Designing a minibinder against a DinB family protein

The surface covered by the binder was mostly helical, with a hydrophobic middle and charged side chains around the rim. It belonged to a DinB family protein from an Armatimonadota bacterium, and the binder was a 91-residue miniprotein that laid three helices across it. All structures and effects described here came from computation, and none was measured in an experiment.

Target sequence: MNPYLFHALETTPRLIRRAFDRIPVGSWDTPTHPDRFTPRQVVAHLLDWEPILRQRIQQAVDSPGSTLQVWDEGERAMTERYDEWDPVETLERWAEERSRTVGYLRSLGEEDWAREALHPERGTMSAADMANMLPCHDLYHLEQLTSFADALT

Starting binder: DDDDDDDDEEIRRILDKVMYQGNPEVSWEKEMYLLKKFGIKFLKRLLAKTKDPIDREIIKNLIKYLRILKKEFAVRAEAVRKERERRRRRQ

Co-folded model of the target and the binder:
């Protein structure tokens, strides 16, 4: 196991909150890049998907060899109405969901990490693969928020 | 090694499609490779302009995280290449 995995999972919410805090209220609904999420939608996406991604890991552990359910991320942003979410509350709730994810992952035994599920579009993924995707996904969105905030100044 | 701005924009386009729309032609291995490469470059830039000592330590440890992850994937990619060669020789 990567010795920095849990550090990464526990500390990226701080960096994302600091990046979001640089964005004034008037820019929360301005697309971060043409045809991309607004800052409000970025943090809503993080919260919405945290339990989904945790549950995918749980599925690999509990039902190895099973097929993961997939959603279109853009369609989900529309159906869940991310543009109505309060980003301050969203960031607080995301940190809480991340703590639940960390607690779950710390409960796993050595053999659990190797158990796999099939993503129909992305291929076979172990619990370890899915857990390592989380900090990488966080960092993608951290860059998105940071670049947007930098452009405002 | 080559951090051309054009390469960064293409990587961002691919990741945007994966993150926003899903893309059935991009395997999770390729997605992880691009995220690791993108993340290390970004974190180095972020560290260079971050003054808060707590945030600096977090960013340094995130770079260590991604470097270890990148090494682990390089080992897996080599194992996949060797397995393909064994299968071709058997056929």
């Amino acid at each position: 196991m990567n010795p920095y995995l849990f550090h990464a999972l526990e500390t990226t919410p701080r960096l994302i909150r600091r990046a979001f805090d640089r964005i004034p209220v008037g820019s929360w609904d301005t697309p971060t890049h043409p045809d991309r999420f607004t800052p409000r939608q970025v943090v809503a996406h993080l919260l919405d998907w945290e339990p989904i991604l945790r549950q995918r890991i749980q599925q690999a552990v509990d039902s190895p060899g099973s097929t993961l359910q997939v959603w279109d991320e853009g369609e989900r942003a529309m159906t869940e109405r991310y543009d109505e979410w309060d980003p301050v509350e969203t960031l607080e709730r995301w940190a809480e969901e991340r703590s639940r994810t960390v607690g779950y992952l710390r409960s796993l035994g050595e053999e659990d990490w190797a158990r796999e599920a099939l993503h129909p579009e992305r291929g076979t993924m172990s619990a370890a693969d899915m857990a390592n995707m989380l900090p990488c996904h966080d960092l993608y969105h951290l860059e998105q928020l940071t670049s947007f905030a930098d452009a405002l100044t | 090694d080559d951090d051309d701005d054009d390469d960064d924009e293409e990587i961002r386009r691919i990741l945007d499609k994966v993150m926003y729309q899903g893309n059935p032609e991009v395997s999770w291995e390729k997605e992880m490779y691009l995220l690791k490469k993108f993340g290390i470059k970004f974190l180095k830039r972020l560290l260079a302009k971050t003054k808060d000592p707590i945030d600096r330590e977090i960013i340094k440890n995130l770079i260590k995280y991604l470097r270890i992850l990148k090494k682990e994937f390089a080992v897996r990619a080599e194992a996949v290449r060797k397995e393909r060669e064994r299968r071709r020789r058997r056929q």

The binder's first helix lay against target Tyr140. Its second ran from target Arg122 past Met133 and Leu139 to Asp150, and its third followed the target's N-terminal helix from Arg18 back to Tyr4. Each mutant carried two replacements in the binder and was compared with the incumbent, the best design up to that point.

Leu46Val + Glu72Gln was predicted to be neutral. Leu46 had only grazed target Leu142 and Thr146, and valine still brushed Thr146. Position 72 stayed in marginal contact with the target's N-terminus. Neither residue had much to lose, and the starting design remained the incumbent.

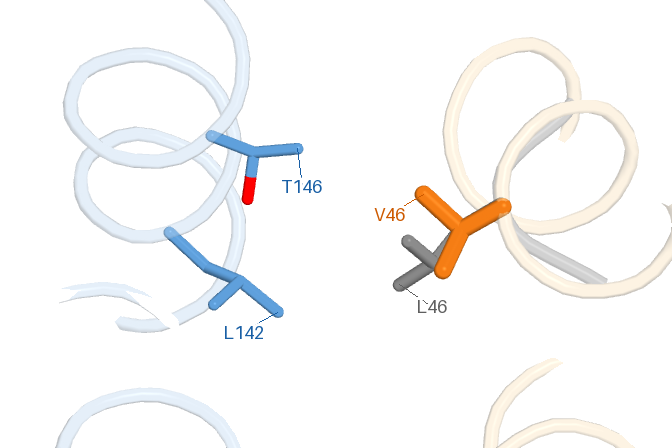
Leu46Val is shown near target Leu142 and Thr146, with the old side chain gray, the new one orange and target residues blue, as in all the close-ups. In every panel, a dashed line is a polar contact in that particular model; a bond that most other predictions lack is treated as absent in the text.

Ile11Leu + Leu69Lys was predicted to boost binding. Position 11, in the first helix, had no lasting contact with the target before or after. In the loop after the third helix, Leu69 had rested on target Asn132, whereas lysine found no stable partner. The contacts did not explain the gain. Both replacements were carried forward in the new incumbent.

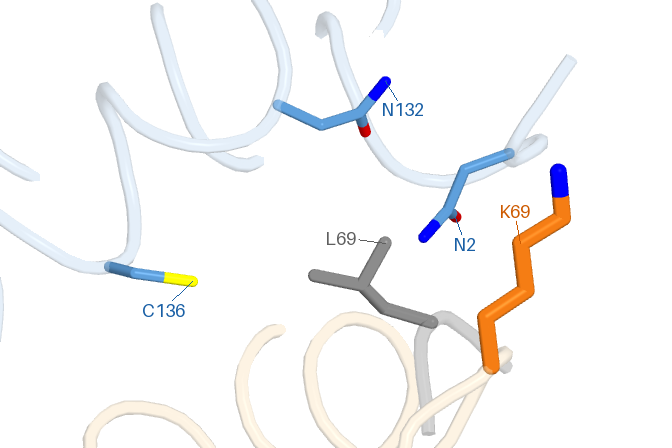
Leu69Lys is shown with target Asn2, Asn132 and Cys136.

Leu35Glu + Asp55Asn was expected to reduce affinity sharply, and the binder could no longer be placed reliably. Leu35, in the second helix, had lain against target Cys136 and Tyr140, while Asp55, in the third, had formed salt bridges with target Arg14 and Arg18. Either putting a charge on a hydrophobic patch or removing one beside two arginines could have been costly.

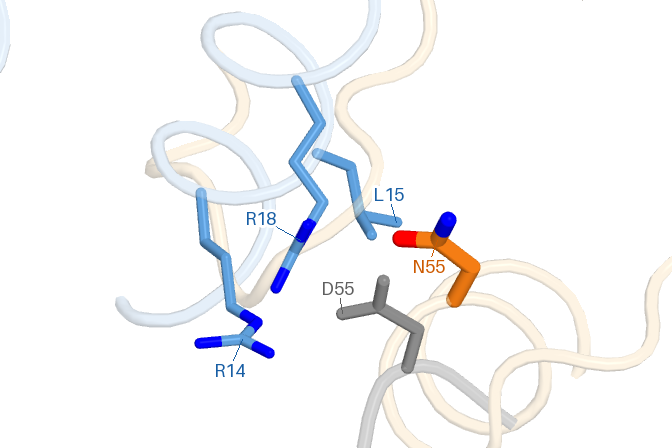
Asp55Asn, overlaid on the earlier design's pose, is shown with target Arg14, Leu15 and Arg18.

Phe42Ser + Ile68Lys was a far poorer predicted binder, also without a dependable binding mode. Phe42, in the second helix, had spanned target Leu142, Glu143 and Thr146, and Ile68 had covered target Asn2, Pro3 and Tyr4. Losing hydrophobic cover at two separate places was a plausible cause.

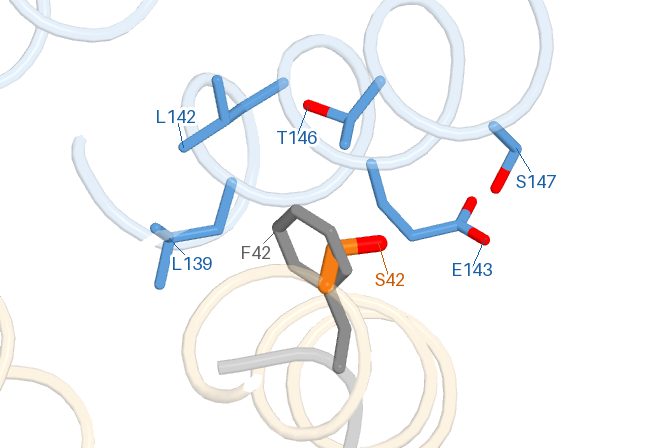
Phe42Ser is shown with target Leu139, Leu142, Glu143, Thr146 and Ser147.

Phe42Leu + Leu43Lys was predicted to diminish binding. Leucine at 42 kept target Leu142 and Glu143 but fell short of Thr146, and lysine at 43 gave up the contact with target Leu139. Both changes thinned the second helix's packing, so either might have been responsible.

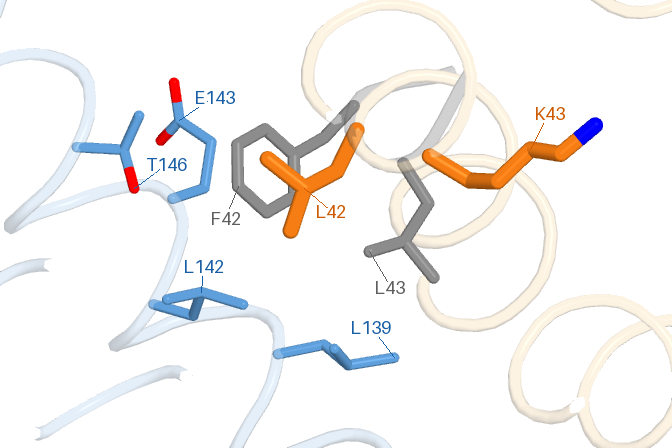
Phe42Leu and Leu43Lys are shown with target Leu139, Leu142, Glu143 and Thr146.

Leu46Lys + Tyr65Gln left predicted affinity about the same, and neither was kept. Tyr65, at the end of the third helix, had nestled among target Asn2, Tyr4, Leu5, Ala8 and Pro135 and hydrogen-bonded to Asn132. Glutamine retained only Tyr4 and Ala8. Lys46 now leaned on target Leu142 and may have compensated, or the tyrosine may have been worth less than its contacts suggested.

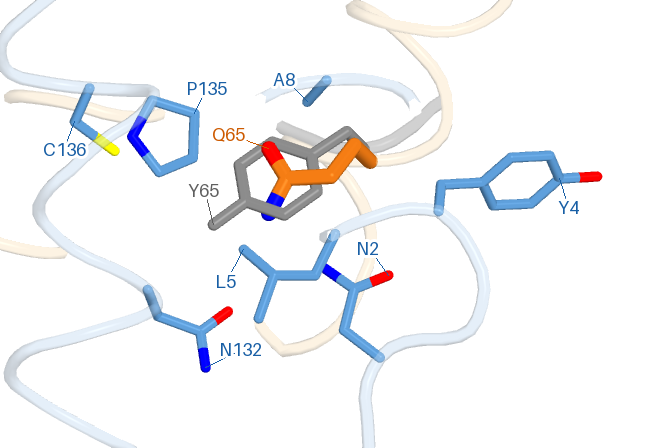
Tyr65Gln is shown with target Asn2, Tyr4, Leu5, Ala8, Asn132, Pro135 and Cys136.

Glu9Ala + Ile59Tyr was predicted to be deleterious. Glu9 had scarcely reached target His33, so alanine gave up little visible contact. Tyr59 pressed on target Leu15 more fully than isoleucine had, but binder Asp55 lost its own contact there, and the bridge from binder Lys49 to target Asp150 disappeared. The larger ring may have displaced its neighbors.

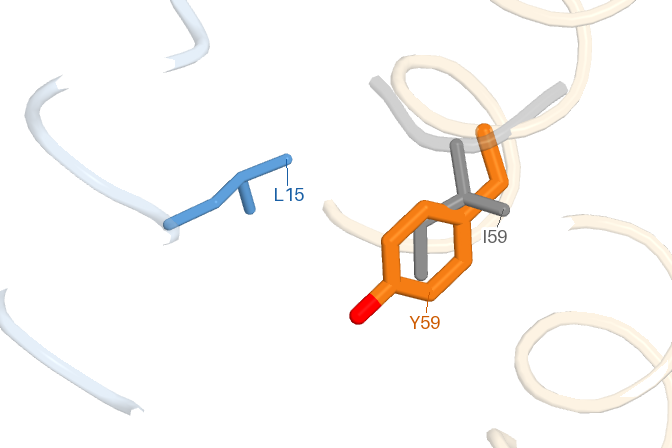
Ile59Tyr is shown beside target Leu15.

Ile58Trp + Asn61Asp was a poorer predicted binder. Ile58 had fitted against target His7, Thr11 and Leu15, and tryptophan exchanged Leu15 for Arg14. Asp61 hydrogen-bonded to target His7 but lost Tyr4. Binder Ile54 and Asp55 also lost packing, which suggested that the third helix sat less well.

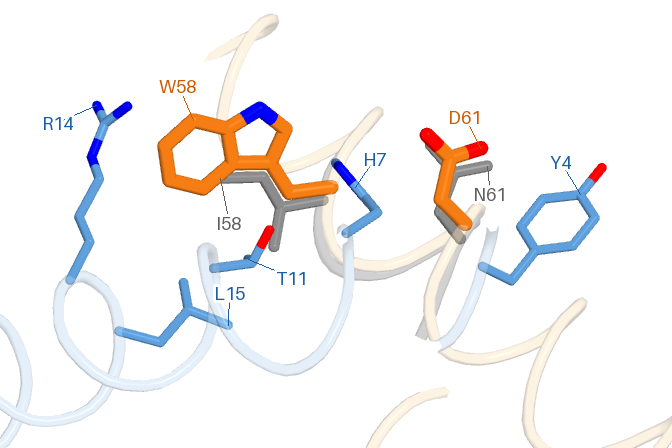
Ile58Trp and Asn61Asp are shown with target Tyr4, His7, Thr11, Arg14 and Leu15.

Arg12Ile + Arg84Lys made no appreciable difference to predicted binding. Isoleucine broke the first helix's salt bridge to target Glu143, while position 84, in the fourth helix, stayed clear of the target. That bridge therefore appeared dispensable.

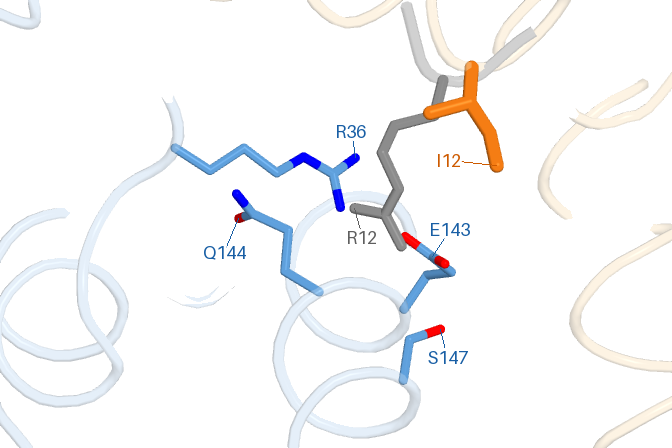
Arg12Ile is shown with target Arg36, Glu143, Gln144 and Ser147.

Arg12Lys + Lys36Ile was predicted to be neutral. Lysine preserved the positive charge and the bridge to target Glu143, and position 36 only skimmed target Cys136 with either side chain. The incumbent stood.

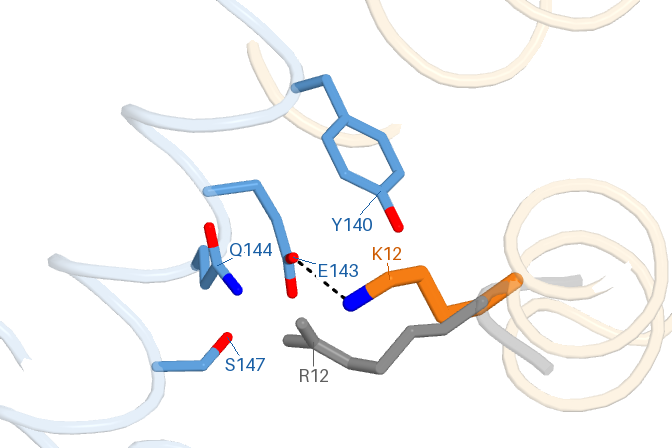
Arg12Lys is shown with target Tyr140, Glu143, Gln144 and Ser147.

Arg12Lys + Asp55Trp was predicted to diminish binding greatly, and no trustworthy complex emerged. Since Lys12 had just been tolerated, suspicion fell on Trp55, which put a bulky, uncharged ring where a small carboxylate had paired with target Arg14 and Arg18.

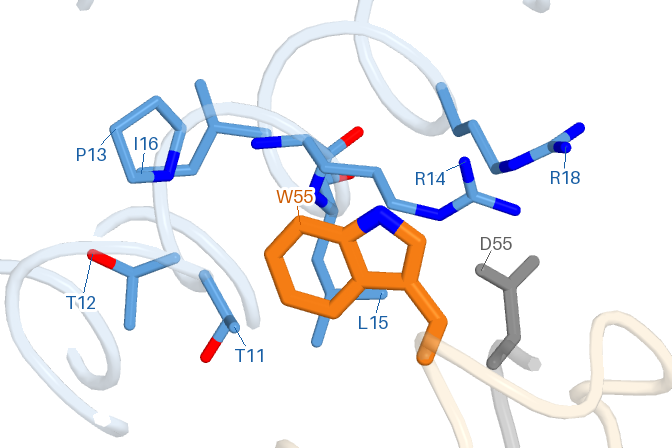
Asp55Trp, overlaid on the earlier design's pose, is shown with target Thr11 through Ile16 and Arg18.

For Leu46Val + Asp55Asn, expected affinity fell steeply, and the binder's placement was again uncertain. Val46 had been tolerated in an earlier pair, which pointed to position 55. Asparagine is close to aspartate in size and shape, so the negative charge was probably what the target's two arginines required.

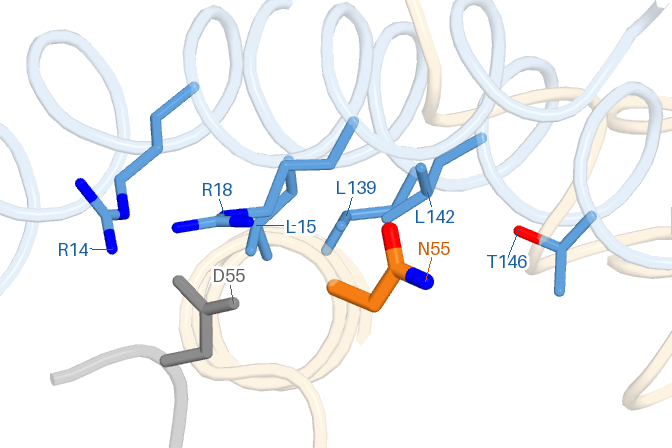
Asp55Asn, overlaid on the earlier design's pose, is shown with target Arg14, Leu15, Arg18, Leu139, Leu142 and Thr146.

Tyr65Arg + Leu66Phe was expected to reduce affinity. Arginine kept target Tyr4, Leu5 and a hydrogen bond to Asn132, but lost Asn2, Ala8 and Pro135. Phe66 added target Pro135 and Cys136 to the Leu139 contact, while binder Leu35 and Ile68 lost packing. Because Gln65 had shed contacts without a net penalty, the new charge or crowding at 66 seemed a likelier cause than the missing tyrosine.

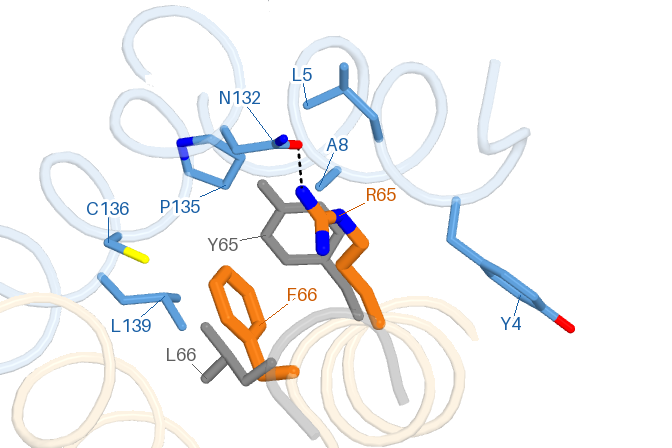
Tyr65Arg and Leu66Phe are shown with target Tyr4, Leu5, Ala8, Asn132, Pro135, Cys136 and Leu139.

Phe38Leu + Tyr65Phe was a better predicted binder. Phe65 gave up the hydrogen bonds to target Asn132 but kept the ring's other contacts and now packed against Asn132 and Cys136, suggesting that this largely nonpolar pocket did not need a hydroxyl. Phe38, in the second helix, had covered target Tyr140 and Glu143. Leucine only brushed Glu143, which gained a salt bridge from binder Arg45. The credit could not be divided, and both replacements entered the new incumbent.

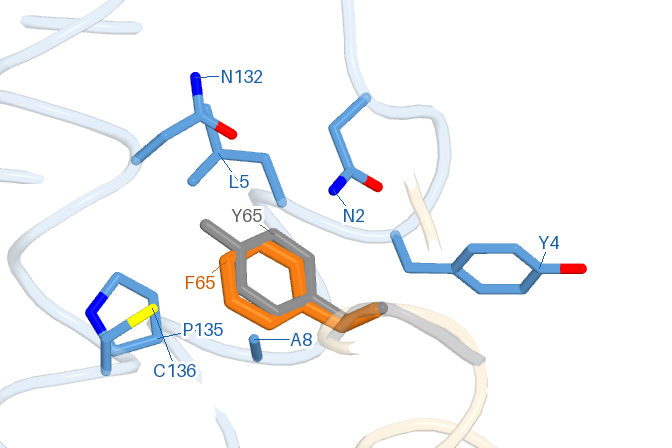
Tyr65Phe is shown with target Asn2, Tyr4, Leu5, Ala8, Asn132, Pro135 and Cys136.

Glu31Ala + Phe42Ile was predicted to be deleterious. Alanine removed the salt bridge to target Arg122, and isoleucine held only target Glu143, releasing Leu142 and Thr146. The bridge from binder Arg45 also vanished. The second helix had apparently loosened at both sites.

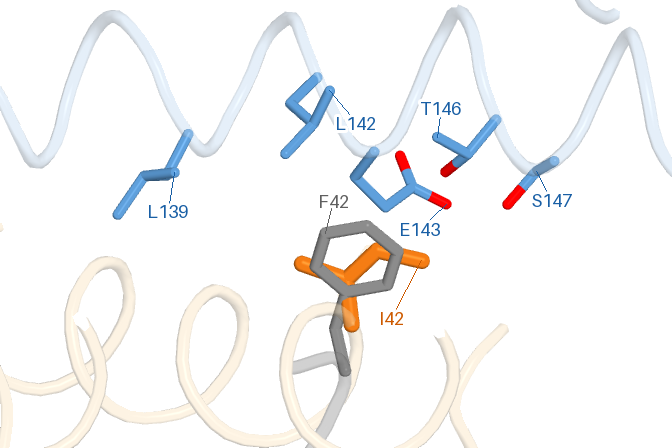
Phe42Ile is shown with target Leu139, Leu142, Glu143, Thr146 and Ser147.

With Phe42Gln + Leu62Trp, predicted binding dropped markedly. Glutamine likewise reached only target Glu143. Leu62, in the third helix, had sat against target Ala8, Thr12 and Leu139. Tryptophan added Leu15, Pro135 and a hydrogen bond to Thr11, but binder Asp55 and Phe65 lost some packing. The extra contacts either failed to make up for Phe42 or reflected an overfilled site.

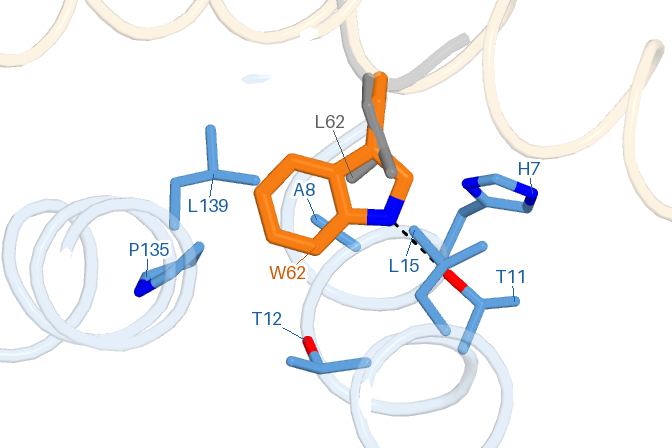
Leu62Trp is shown with target His7, Ala8, Thr11, Thr12, Leu15, Pro135 and Leu139.

Met32Thr + Lys64Leu was expected to reduce affinity. Met32, in the second helix, had rested on target Met133, which the shorter threonine hardly reached, and binder Trp28 lost Met133 too. Position 64 lay against target Tyr4 either way, so uncovering the target's methionine was the more likely explanation.

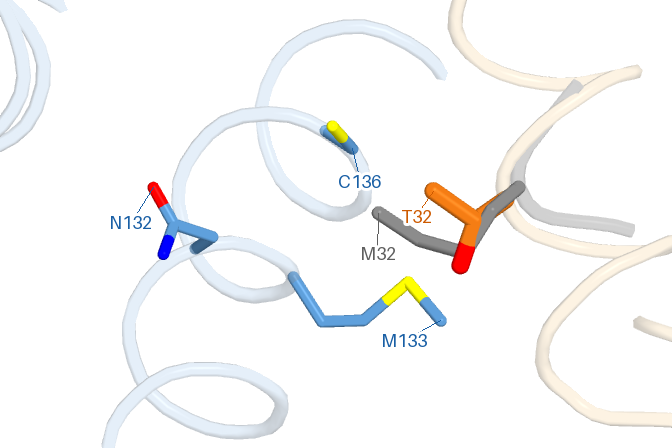
Met32Thr is shown with target Asn132, Met133 and Cys136.

Leu15Phe + Lys49Arg was a much poorer predicted binder. Phe15, in the first helix, still contacted target Tyr140, but binder Leu35 no longer did, and binder Arg45 and Leu62 lost target Glu143 and Leu139, respectively. Arg49 kept the bridge to target Asp150 but came near the like charge of target Arg22. Crowding, repulsion or both may have been to blame.

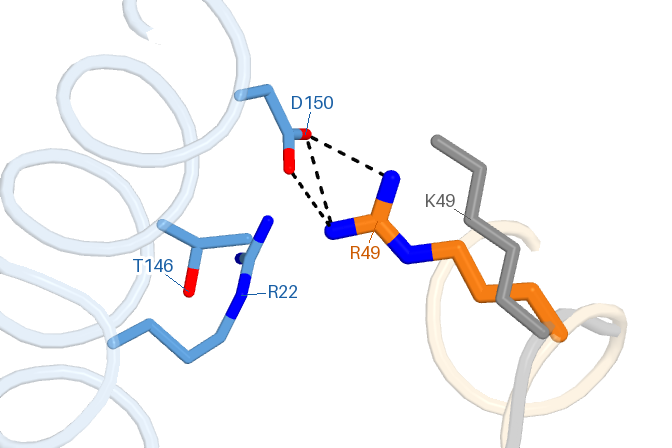
Lys49Arg is shown with target Arg22, Thr146 and Asp150.

The best design overall thus carried Ile11Leu + Leu69Lys + Phe38Leu + Tyr65Phe. It was a far better predicted binder than the start, and its interface was modelled with confidence.

Final binder: DDDDDDDDEELRRILDKVMYQGNPEVSWEKEMYLLKKLGIKFLKRLLAKTKDPIDREIIKNLIKFLRIKKKEFAVRAEAVRKERERRRRRQ

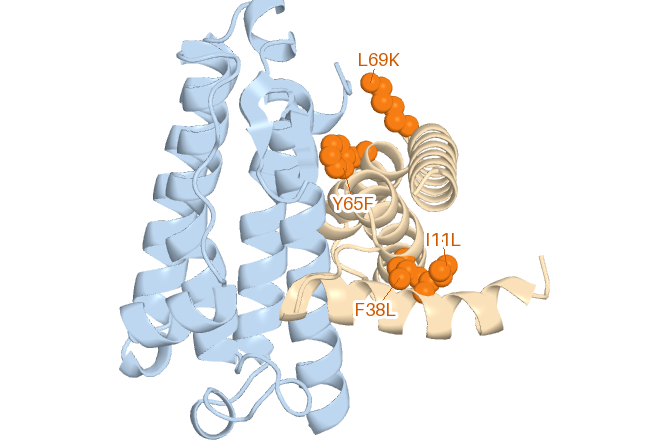
The final complex is shown with the target pale blue, the binder pale orange and the side chains that differ from the start as orange spheres.

What the predictions favored most clearly was a small, negatively charged side chain at binder position 55, facing target Arg14 and Arg18. They also favored phenylalanine at 42, over target Leu142, Glu143 and Thr146, since every mutant that replaced it fared worse, though always with a second change. Phenylalanine suited the pocket at 65 in the best design, but an aromatic ring there did not appear essential.

On evidence from paired replacements, the predictions favored moderately sized hydrophobic side chains across the middle: binder Leu15 and Leu35 on target Tyr140, Met32 on Met133, Leu43 and Leu66 on Leu139, and Ile58 and Leu62 along the target's N-terminal helix. At the rim, the best design kept binder Glu31, Arg45 and Lys49 opposite target Arg122, Glu143 and Asp150, while binder positions 12 and 46 were tolerant. The changes to avoid were neutralizing Asp55, shrinking Phe42, putting charges at 35 or 43, and introducing large aromatic rings at 15, 58, 59, 62 or 66, where any added contact came with losses elsewhere.